# Mutating a minibinder against a phage tail terminator family protein

The target was a phage tail terminator family protein from Erysipelotrichales.

Target sequence: MRYSMINEIMDAIAIKLHEVYGDEYEIHQNDIKQGLQEPCFLITLIDSEKENLLNLRSKRLLPFDILFFSSSGKNQCHSVSDTLMNELDMIKCIDGDLLHGTKMRSEIIDDVLHFFVSFNYIAVVKEEETGSMETLEVSSNTKE

Starting binder sequence: SDLSPETREKIRQGGARQVAALEALRERYGIDNPAMSRLLELQREAEEKGSISHREVLRTFFDLYASLSNEDAAEEFQRLFQRYMNDQYRARQ

This is the structural model for those sequences.
């Protein structure tokens, strides 16, 4: 597989944040050579889980912690949290697939917002050595 | 809003593991810079007092990461940061 689904989802989250906030906040994805440019978002993957299903299908559970380093205090964190609760309900991957955000909750600690959201999908993956599979079918569980 | 004593202990234990891992990283790569010293100080204070400025710890993690010129050290540090974040998340579940 040429492009990991994790990276595609991380990119989709960053794109959504940029759609909502424009250039207002820096958006970091784990690799911060220049340090944090506060106020900013930091997108991290907490854990990834894989559950093998029948017929070469697998279920991936991808819980993310989206940090927001506020410069204006707790009220800004609350406002961002409310916005993310709505805007991350659906994200669109580069290939056009839609994923539902689930299990949303937030915590504000010392003016840092932790916004937790999970994106689940079921993939059909061939694990042969050919490496020629160009497509990965993705479905999200919109009921969760 | 207040964490249970059990959760506070899990957070403290995660901090202690992070201190040990950071000391090993420092020794392995010969890291001698203010960000590393500051991060170790913050993590040791958390172990002693049971509380620490969450924002300051996170800021100092990123300051250290930005200061690492050795690519292997930076990659190992990024893995330690990810583990720390995972431990903190699990402790609060």
């Amino acid at each position: 597989m040429r492009y990991s689904m994790i990276n595609e989802i991380m990119d989709a989250i960053a794109i959504k944040l940029h759609e909502v906030y424009g250039d207002e906040y820096e958006i970091h994805q784990n690799d911060i050579k220049q340090g944090l440019q506060e106020p900013c978002f930091l997108i991290t993957l907490i854990d990834s889980e894989k559950e093998n299903l029948l017929n070469l299908r697998s279920k991936r559970l991808l819980p993310f912690d989206i940090l927001f380093f506020s410069s204006s205090g707790k009220n800004q964190c609350h406002s961002v949290s409310d916005t993310l609760m709505n805007e991350l309900d659906m994200i669109k991957c580069i290939d056009g697939d839609l994923l539902h955000g689930t299990k949303m909750r937030s915590e504000i600690i010392d003016d840092v917002l932790h916004f937790f959201v999970s994106f689940n999908y079921i993939a059909v993956v061939k694990e042969e050595e050919t490496g020629s599979m160009e497509t990965l079918e993705v479905s999200s569980n919109t009921k969760e | 809003s207040d964490l249970s004593p059990e959760t506070r202990e899990k957070i403290r234990q995660g901090g202690a593991r992070q201190v040990a891992a950071l000391e090993a990283l420092r020794e392995r790569y010969g890291i001698d810079n203010p960000a590393m010293s500051r991060l170790l100080e913050l993590q040791r204070e958390a172990e002693e007092k049971g509380s620490i400025s969450h924002r300051e710890v996170l800021r100092t993690f990123f300051d250290l990461y930005a200061s690492l010129s050795n690519e292997d050290a930076a990659e190992e540090f990024q893995r330690l940061f990810q583990r720390y974040m995972n431990d903190q998340y699990r402790a609060r579940q």

All structures were generated by a model, and their effects on binding were predicted rather than measured.

## Q78F

With Q78F, the binder was predicted to rank alongside the starting sequence, which remained the working design. On binder helix 4, Q78 had only grazed target N30 and D31. Phenylalanine rested against N30, but an aromatic ring probably had little to gain from this polar loop residue.

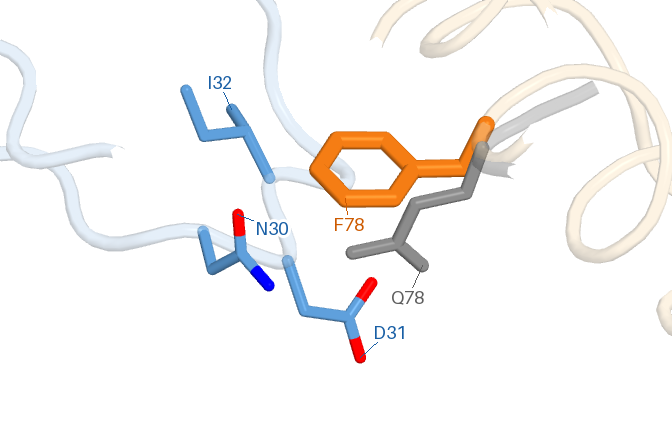
Q78F near target N30, D31 and I32, with the old side chain in gray, the new one in orange and target residues in blue. The close-ups each come from a single predicted structure, whose polar contacts are dashed; a bond that most other predictions lack is treated as absent in the text.

## N86S

When N86S was introduced into the working design, predicted binding was essentially unchanged, and the mutation was not kept. N86, on helix 4, had hydrogen-bonded to target D47, whereas the shorter serine hardly reached target I46 and D47. That hydrogen bond apparently contributed little.

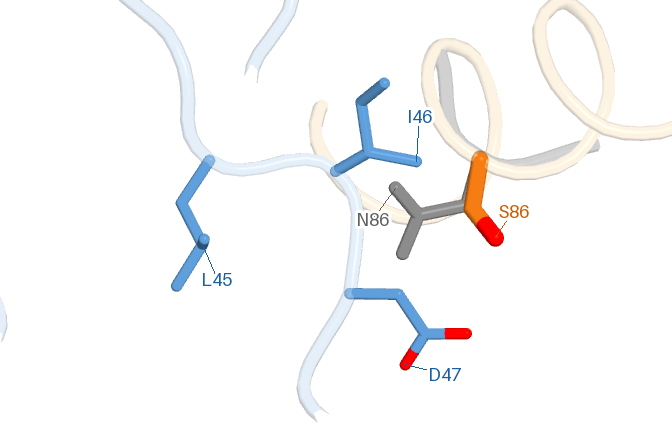
N86S beside target L45, I46 and D47.

## F62V

F62V left the binder's modelled hold on the target as it was, so F62 stayed. This helix 3 ring had lain against target I32, L36 and L42. Valine kept the first two and exchanged L42 for G35. Binder L58 and A66 also gained contacts with target L67 and K33, respectively, which may have compensated for the smaller side chain.

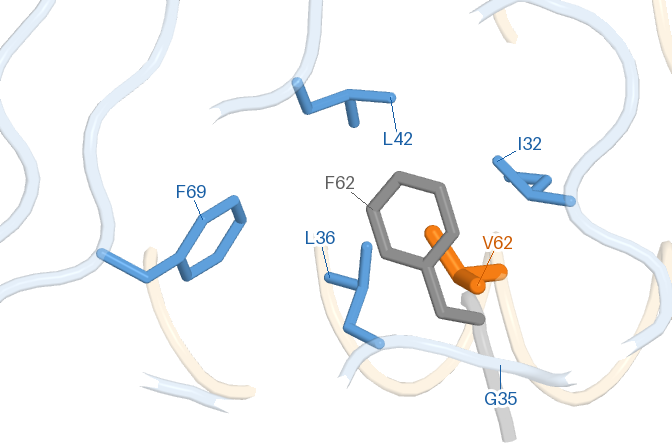
F62V among target I32, G35, L36, L42 and F69.

## H54A

The H54A variant was predicted to bind about as well as the working design and was set aside. H54, on helix 3, had contacted target I109 and H114 and hydrogen-bonded to the latter. Alanine lost these interactions, but its backbone bonded to target D110, and binder R55 bonded to the backbone of that same residue. The exchange seemed roughly even.

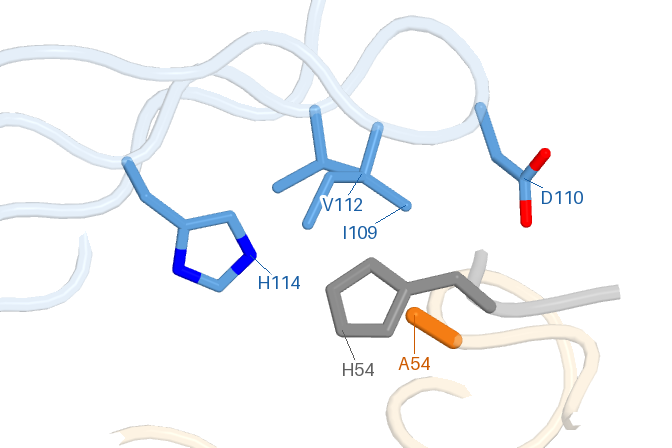
H54A with target I109, D110, V112 and H114.

## R59P

By the model's reckoning, the R59P variant was a weaker binder than the working design, and it was dropped. R59, on helix 3, had formed a salt bridge with target E38. The variant could not be placed reliably on the target, so its contacts were unknown. Proline lacks a backbone amide hydrogen and may have disrupted the helix.

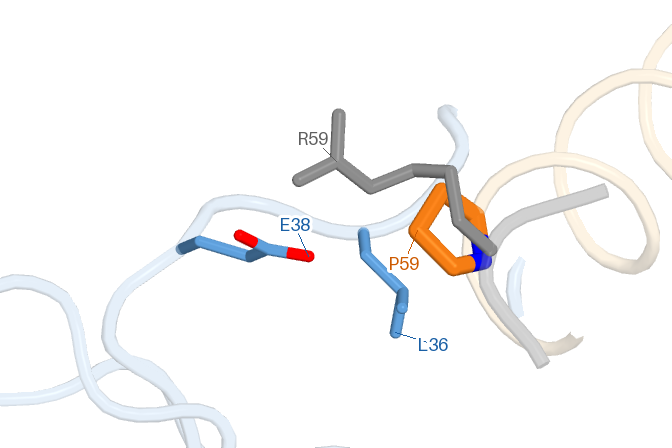
R59P laid onto the earlier design's pose, near target L36 and E38.

## R59Q

When R59Q was introduced, the predicted complex was far tighter, and this variant became the working design. Glutamine replaced the salt bridge to target E38 with a hydrogen bond and also leaned on target L36. Elsewhere, binder F81 gained contact with target I32, while binder Y65 lost contact with target D31. A shorter, neutral side chain may have let the binder settle better against this loop while still giving E38 a polar partner.

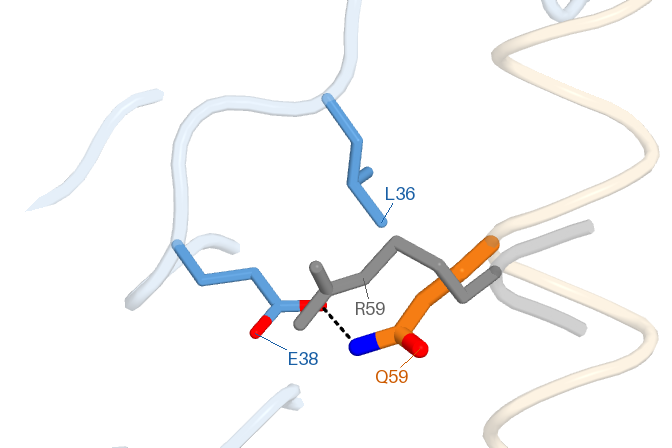
R59Q beside target L36 and E38.

## N86H

With N86H, the binder was predicted to rank below the new working design, so N86 was retained. By now the asparagine only skimmed target L45, I46 and D47, and histidine likewise only skimmed the last two. The contacts did not explain the loss.

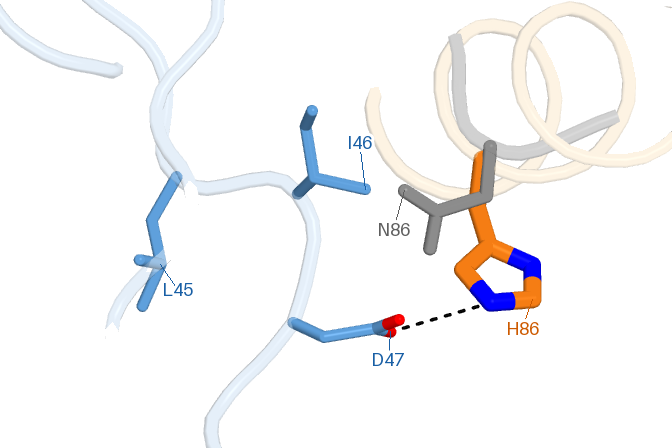
N86H near target L45, I46 and D47.

## Q78R

When Q78R was introduced into the working design, computed binding was greatly weakened, and the mutation was rejected. In this background, Q78 hydrogen-bonded to the backbone of target N30 and rested on D31. Arginine found no lasting partner on the target. Despite the acidic D31 nearby, a positive charge seemed a poor substitute for a well-placed amide.

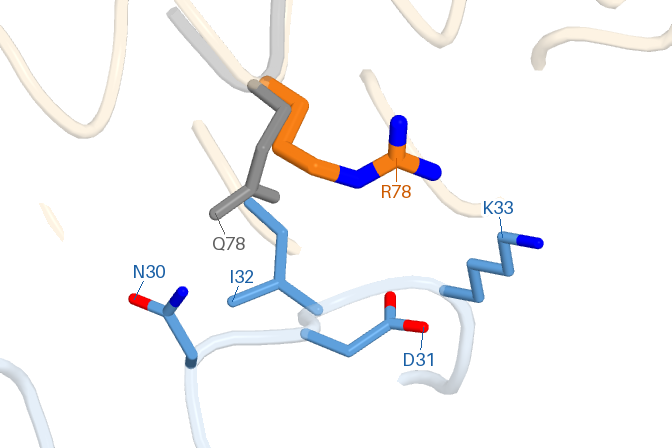
Q78R with target N30, D31, I32 and K33.

## F61V

F61V left the binder's predicted hold much looser and was not carried forward. The helix 3 phenylalanine had pressed against target I32, which valine scarcely reached. Binder F81 also lost contact with target L42, although binder N86 gained one with target D47. The large ring probably both covered I32 and supported the neighboring hydrophobic packing.

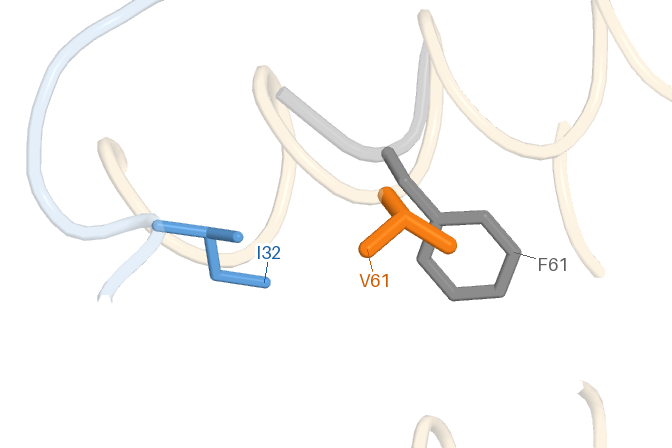
F61V next to target I32.

## Q78N

The Q78N variant was predicted to bind far worse, so Q78 stayed. Asparagine carries the same amide on a side chain one carbon shorter. It lost glutamine's bond to the target N30 backbone and its contact with D31, merely brushing N30 and I32. Reach appeared to matter as well as chemistry.

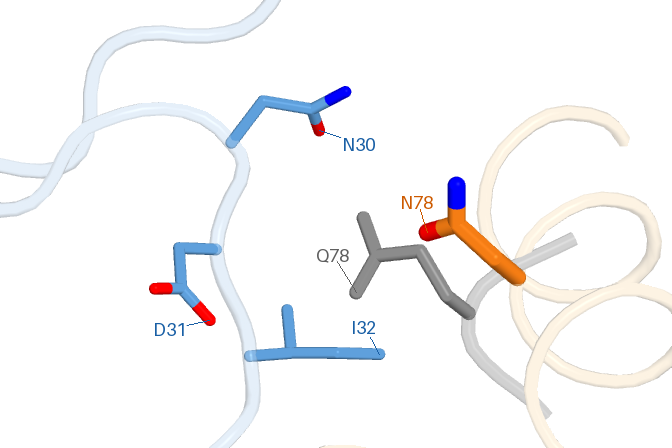
Q78N near target N30, D31 and I32.

## M85L

By the model's reckoning, the M85L variant was a stronger binder, and the mutation joined R59Q in the working design. On helix 4, methionine had contacted target L67, whereas leucine sat against T44, another strand residue. Binder N86 also gained contact with target D47. Leucine favors helices and is less flexible than methionine, so it may have been easier to accommodate against the strands.

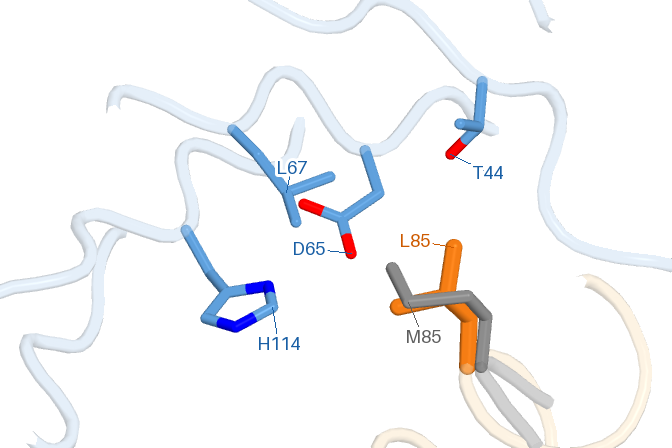
M85L among target T44, D65, L67 and H114.

## F81I

When F81I was introduced, the modelled complex was weaker, and F81 was kept. From helix 4, the ring had spanned target I32 and L42, while isoleucine made no persistent contact. Binder H54 replaced L58 against target V112, and binder Y65 lost target K33. Hydrophobicity alone seemed insufficient, perhaps because a side chain branched next to the backbone fitted poorly here.

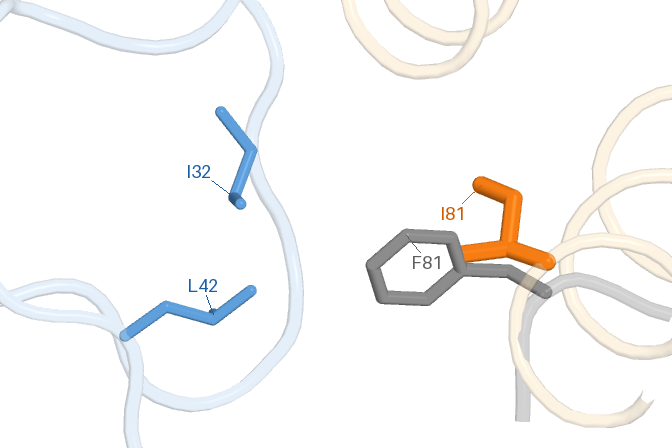
F81I beside target I32 and L42.

## Y65G

With Y65G, the binder was predicted to rank above the working design, and the mutation was carried forward with R59Q and M85L. The helix 3 tyrosine had lain against target I32 and K33, which glycine hardly touched. However, binder F62 gained contact with target H28, and binder F77 with target I32. Removing the bulky side chain may have let these other rings approach the target, outweighing glycine's usual cost in a helix.

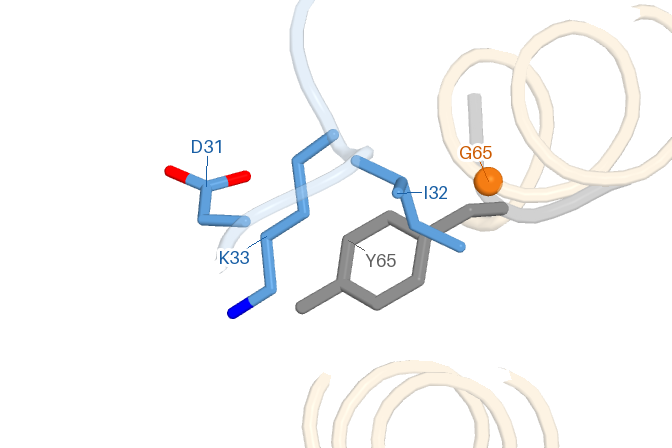
Y65G near target D31, I32 and K33.

## L85G

When L85G was introduced into the working design, predicted binding was essentially unchanged, and L85 stayed. Glycine gave up the contact with target T44, and binder L58, F62 and F81 lost target V112, H28 and L42, respectively. In return, binder E71 formed a salt bridge with target K33, while binder R55 and Q59 settled against target F69 and E38. Either these gains balanced the losses, or the earlier benefit of M85L owed more to removing methionine than to touching T44.

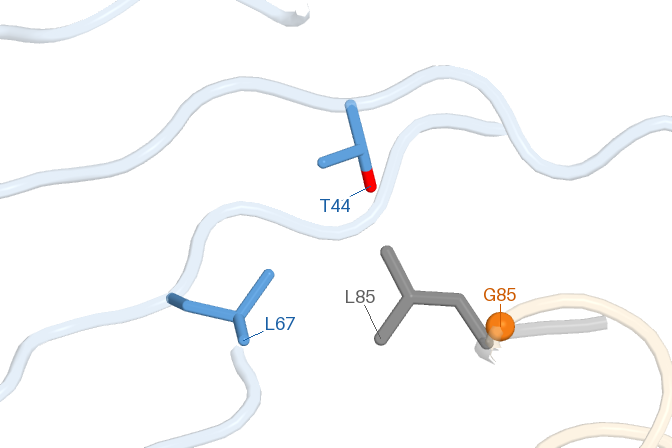
L85G with target T44 and L67.

## F62M

F62M left the binder's computed hold far looser and was discarded. Phenylalanine had by now covered target H28, I32, G35, L36 and L42. Methionine kept I32 and L36 and reached F69 but lost the rest, and binder F61 came away from target I32. Since valine had been tolerated in the starting design, the ring may have become more important as the surrounding interface changed.

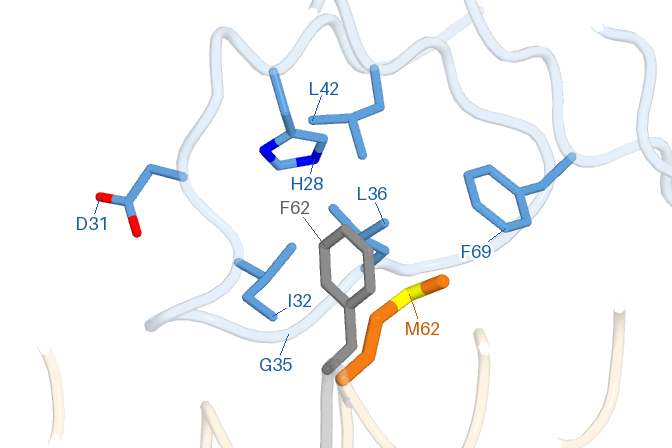
F62M among target H28, I32, G35, L36, L42 and F69.

## Q78Y

The Q78Y variant was predicted to bind worse and was not adopted. Glutamine had hydrogen-bonded to the backbone of target N30 and I32. Tyrosine instead bonded to target N30 and T44 and lay along N30, D31 and I32. Binder H54, Q59 and F62 gained packing, but binder Q59 lost its hydrogen bond to target E38, as did binder Q82 to the target L45 backbone. The added contact apparently did not repay the disturbed hydrogen bonds.

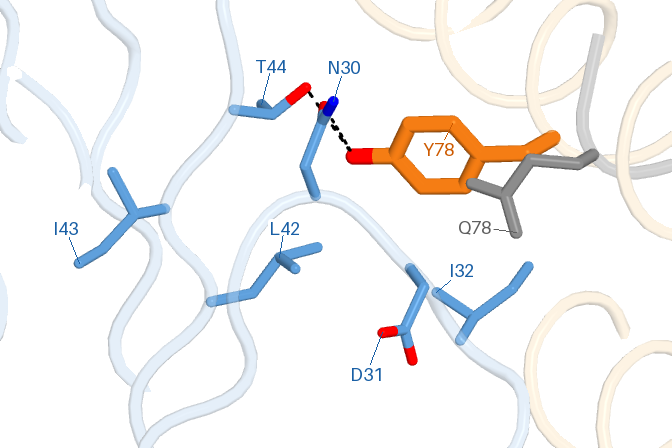
Q78Y with target N30, D31, I32 and T44.

## F81L

By the model's reckoning, the F81L variant was about as good a binder as the working design, which stayed unchanged. Leucine held on to target I32 but not L42. Elsewhere, binder H54 and R55 gained packing, L58 and F61 lost some, and F62 exchanged target H28 for D31. Keeping I32 may explain why leucine was tolerated where isoleucine was not, although the two were tested in different backgrounds.

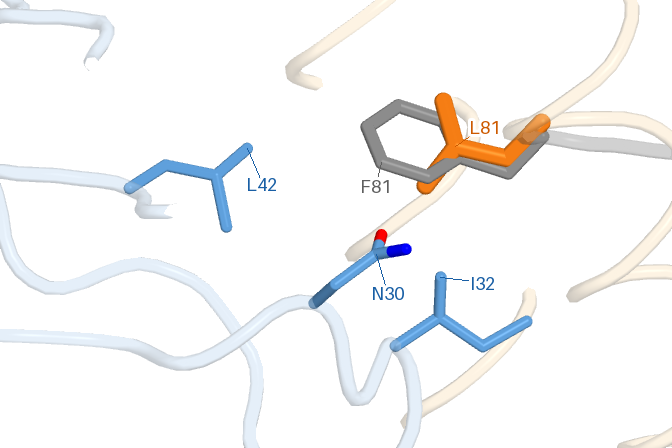
F81L near target N30, I32 and L42.

## The final design: R59Q, Y65G and M85L

The best design carried R59Q, Y65G and M85L. It was predicted to bind far better than the starting sequence, and its interface was modelled with confidence.

Final binder sequence: SDLSPETREKIRQGGARQVAALEALRERYGIDNPAMSRLLELQREAEEKGSISHREVLQTFFDLGASLSNEDAAEEFQRLFQRYLNDQYRARQ

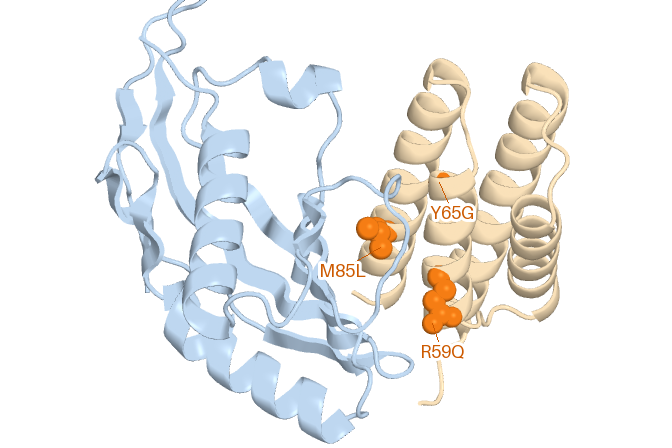
The final complex, with the target in pale blue, the binder in pale orange and the side chains that differ from the start as orange spheres.

## What the predictions favored

The predictions favored a hydrophobic cluster around target I32, built from binder F61 and F62 on helix 3 and F77 and F81 on helix 4, with F62 and F81 also covering target L42. Phenylalanine was strongly preferred over valine at position 61 and over methionine at 62, although valine at 62 was tolerated early on. Position 81 accepted phenylalanine or leucine. Beside this cluster, glycine did better than tyrosine at 65, probably by leaving room.

Two binder glutamines supplied the favored polar contacts: Q59 to target E38, and Q78 to the backbone of target N30 and I32. Position 78 tolerated phenylalanine before its backbone bonding appeared, but afterward arginine, asparagine and tyrosine all lowered predicted binding. At 85, leucine was preferred to methionine, though glycine later did about as well. Binder R55, L58, Q82, Y89, R92 and Q93 also contacted the target but, like F77, were never varied, while H54 could be replaced by alanine in the starting design.

Overall, the models favored large hydrophobic side chains around target I32, little bulk at binder position 65, and neutral amides of glutamine's length at 59 and 78. They argued against proline at 59, histidine at 86, and the β-branched valine at 61 and isoleucine at 81.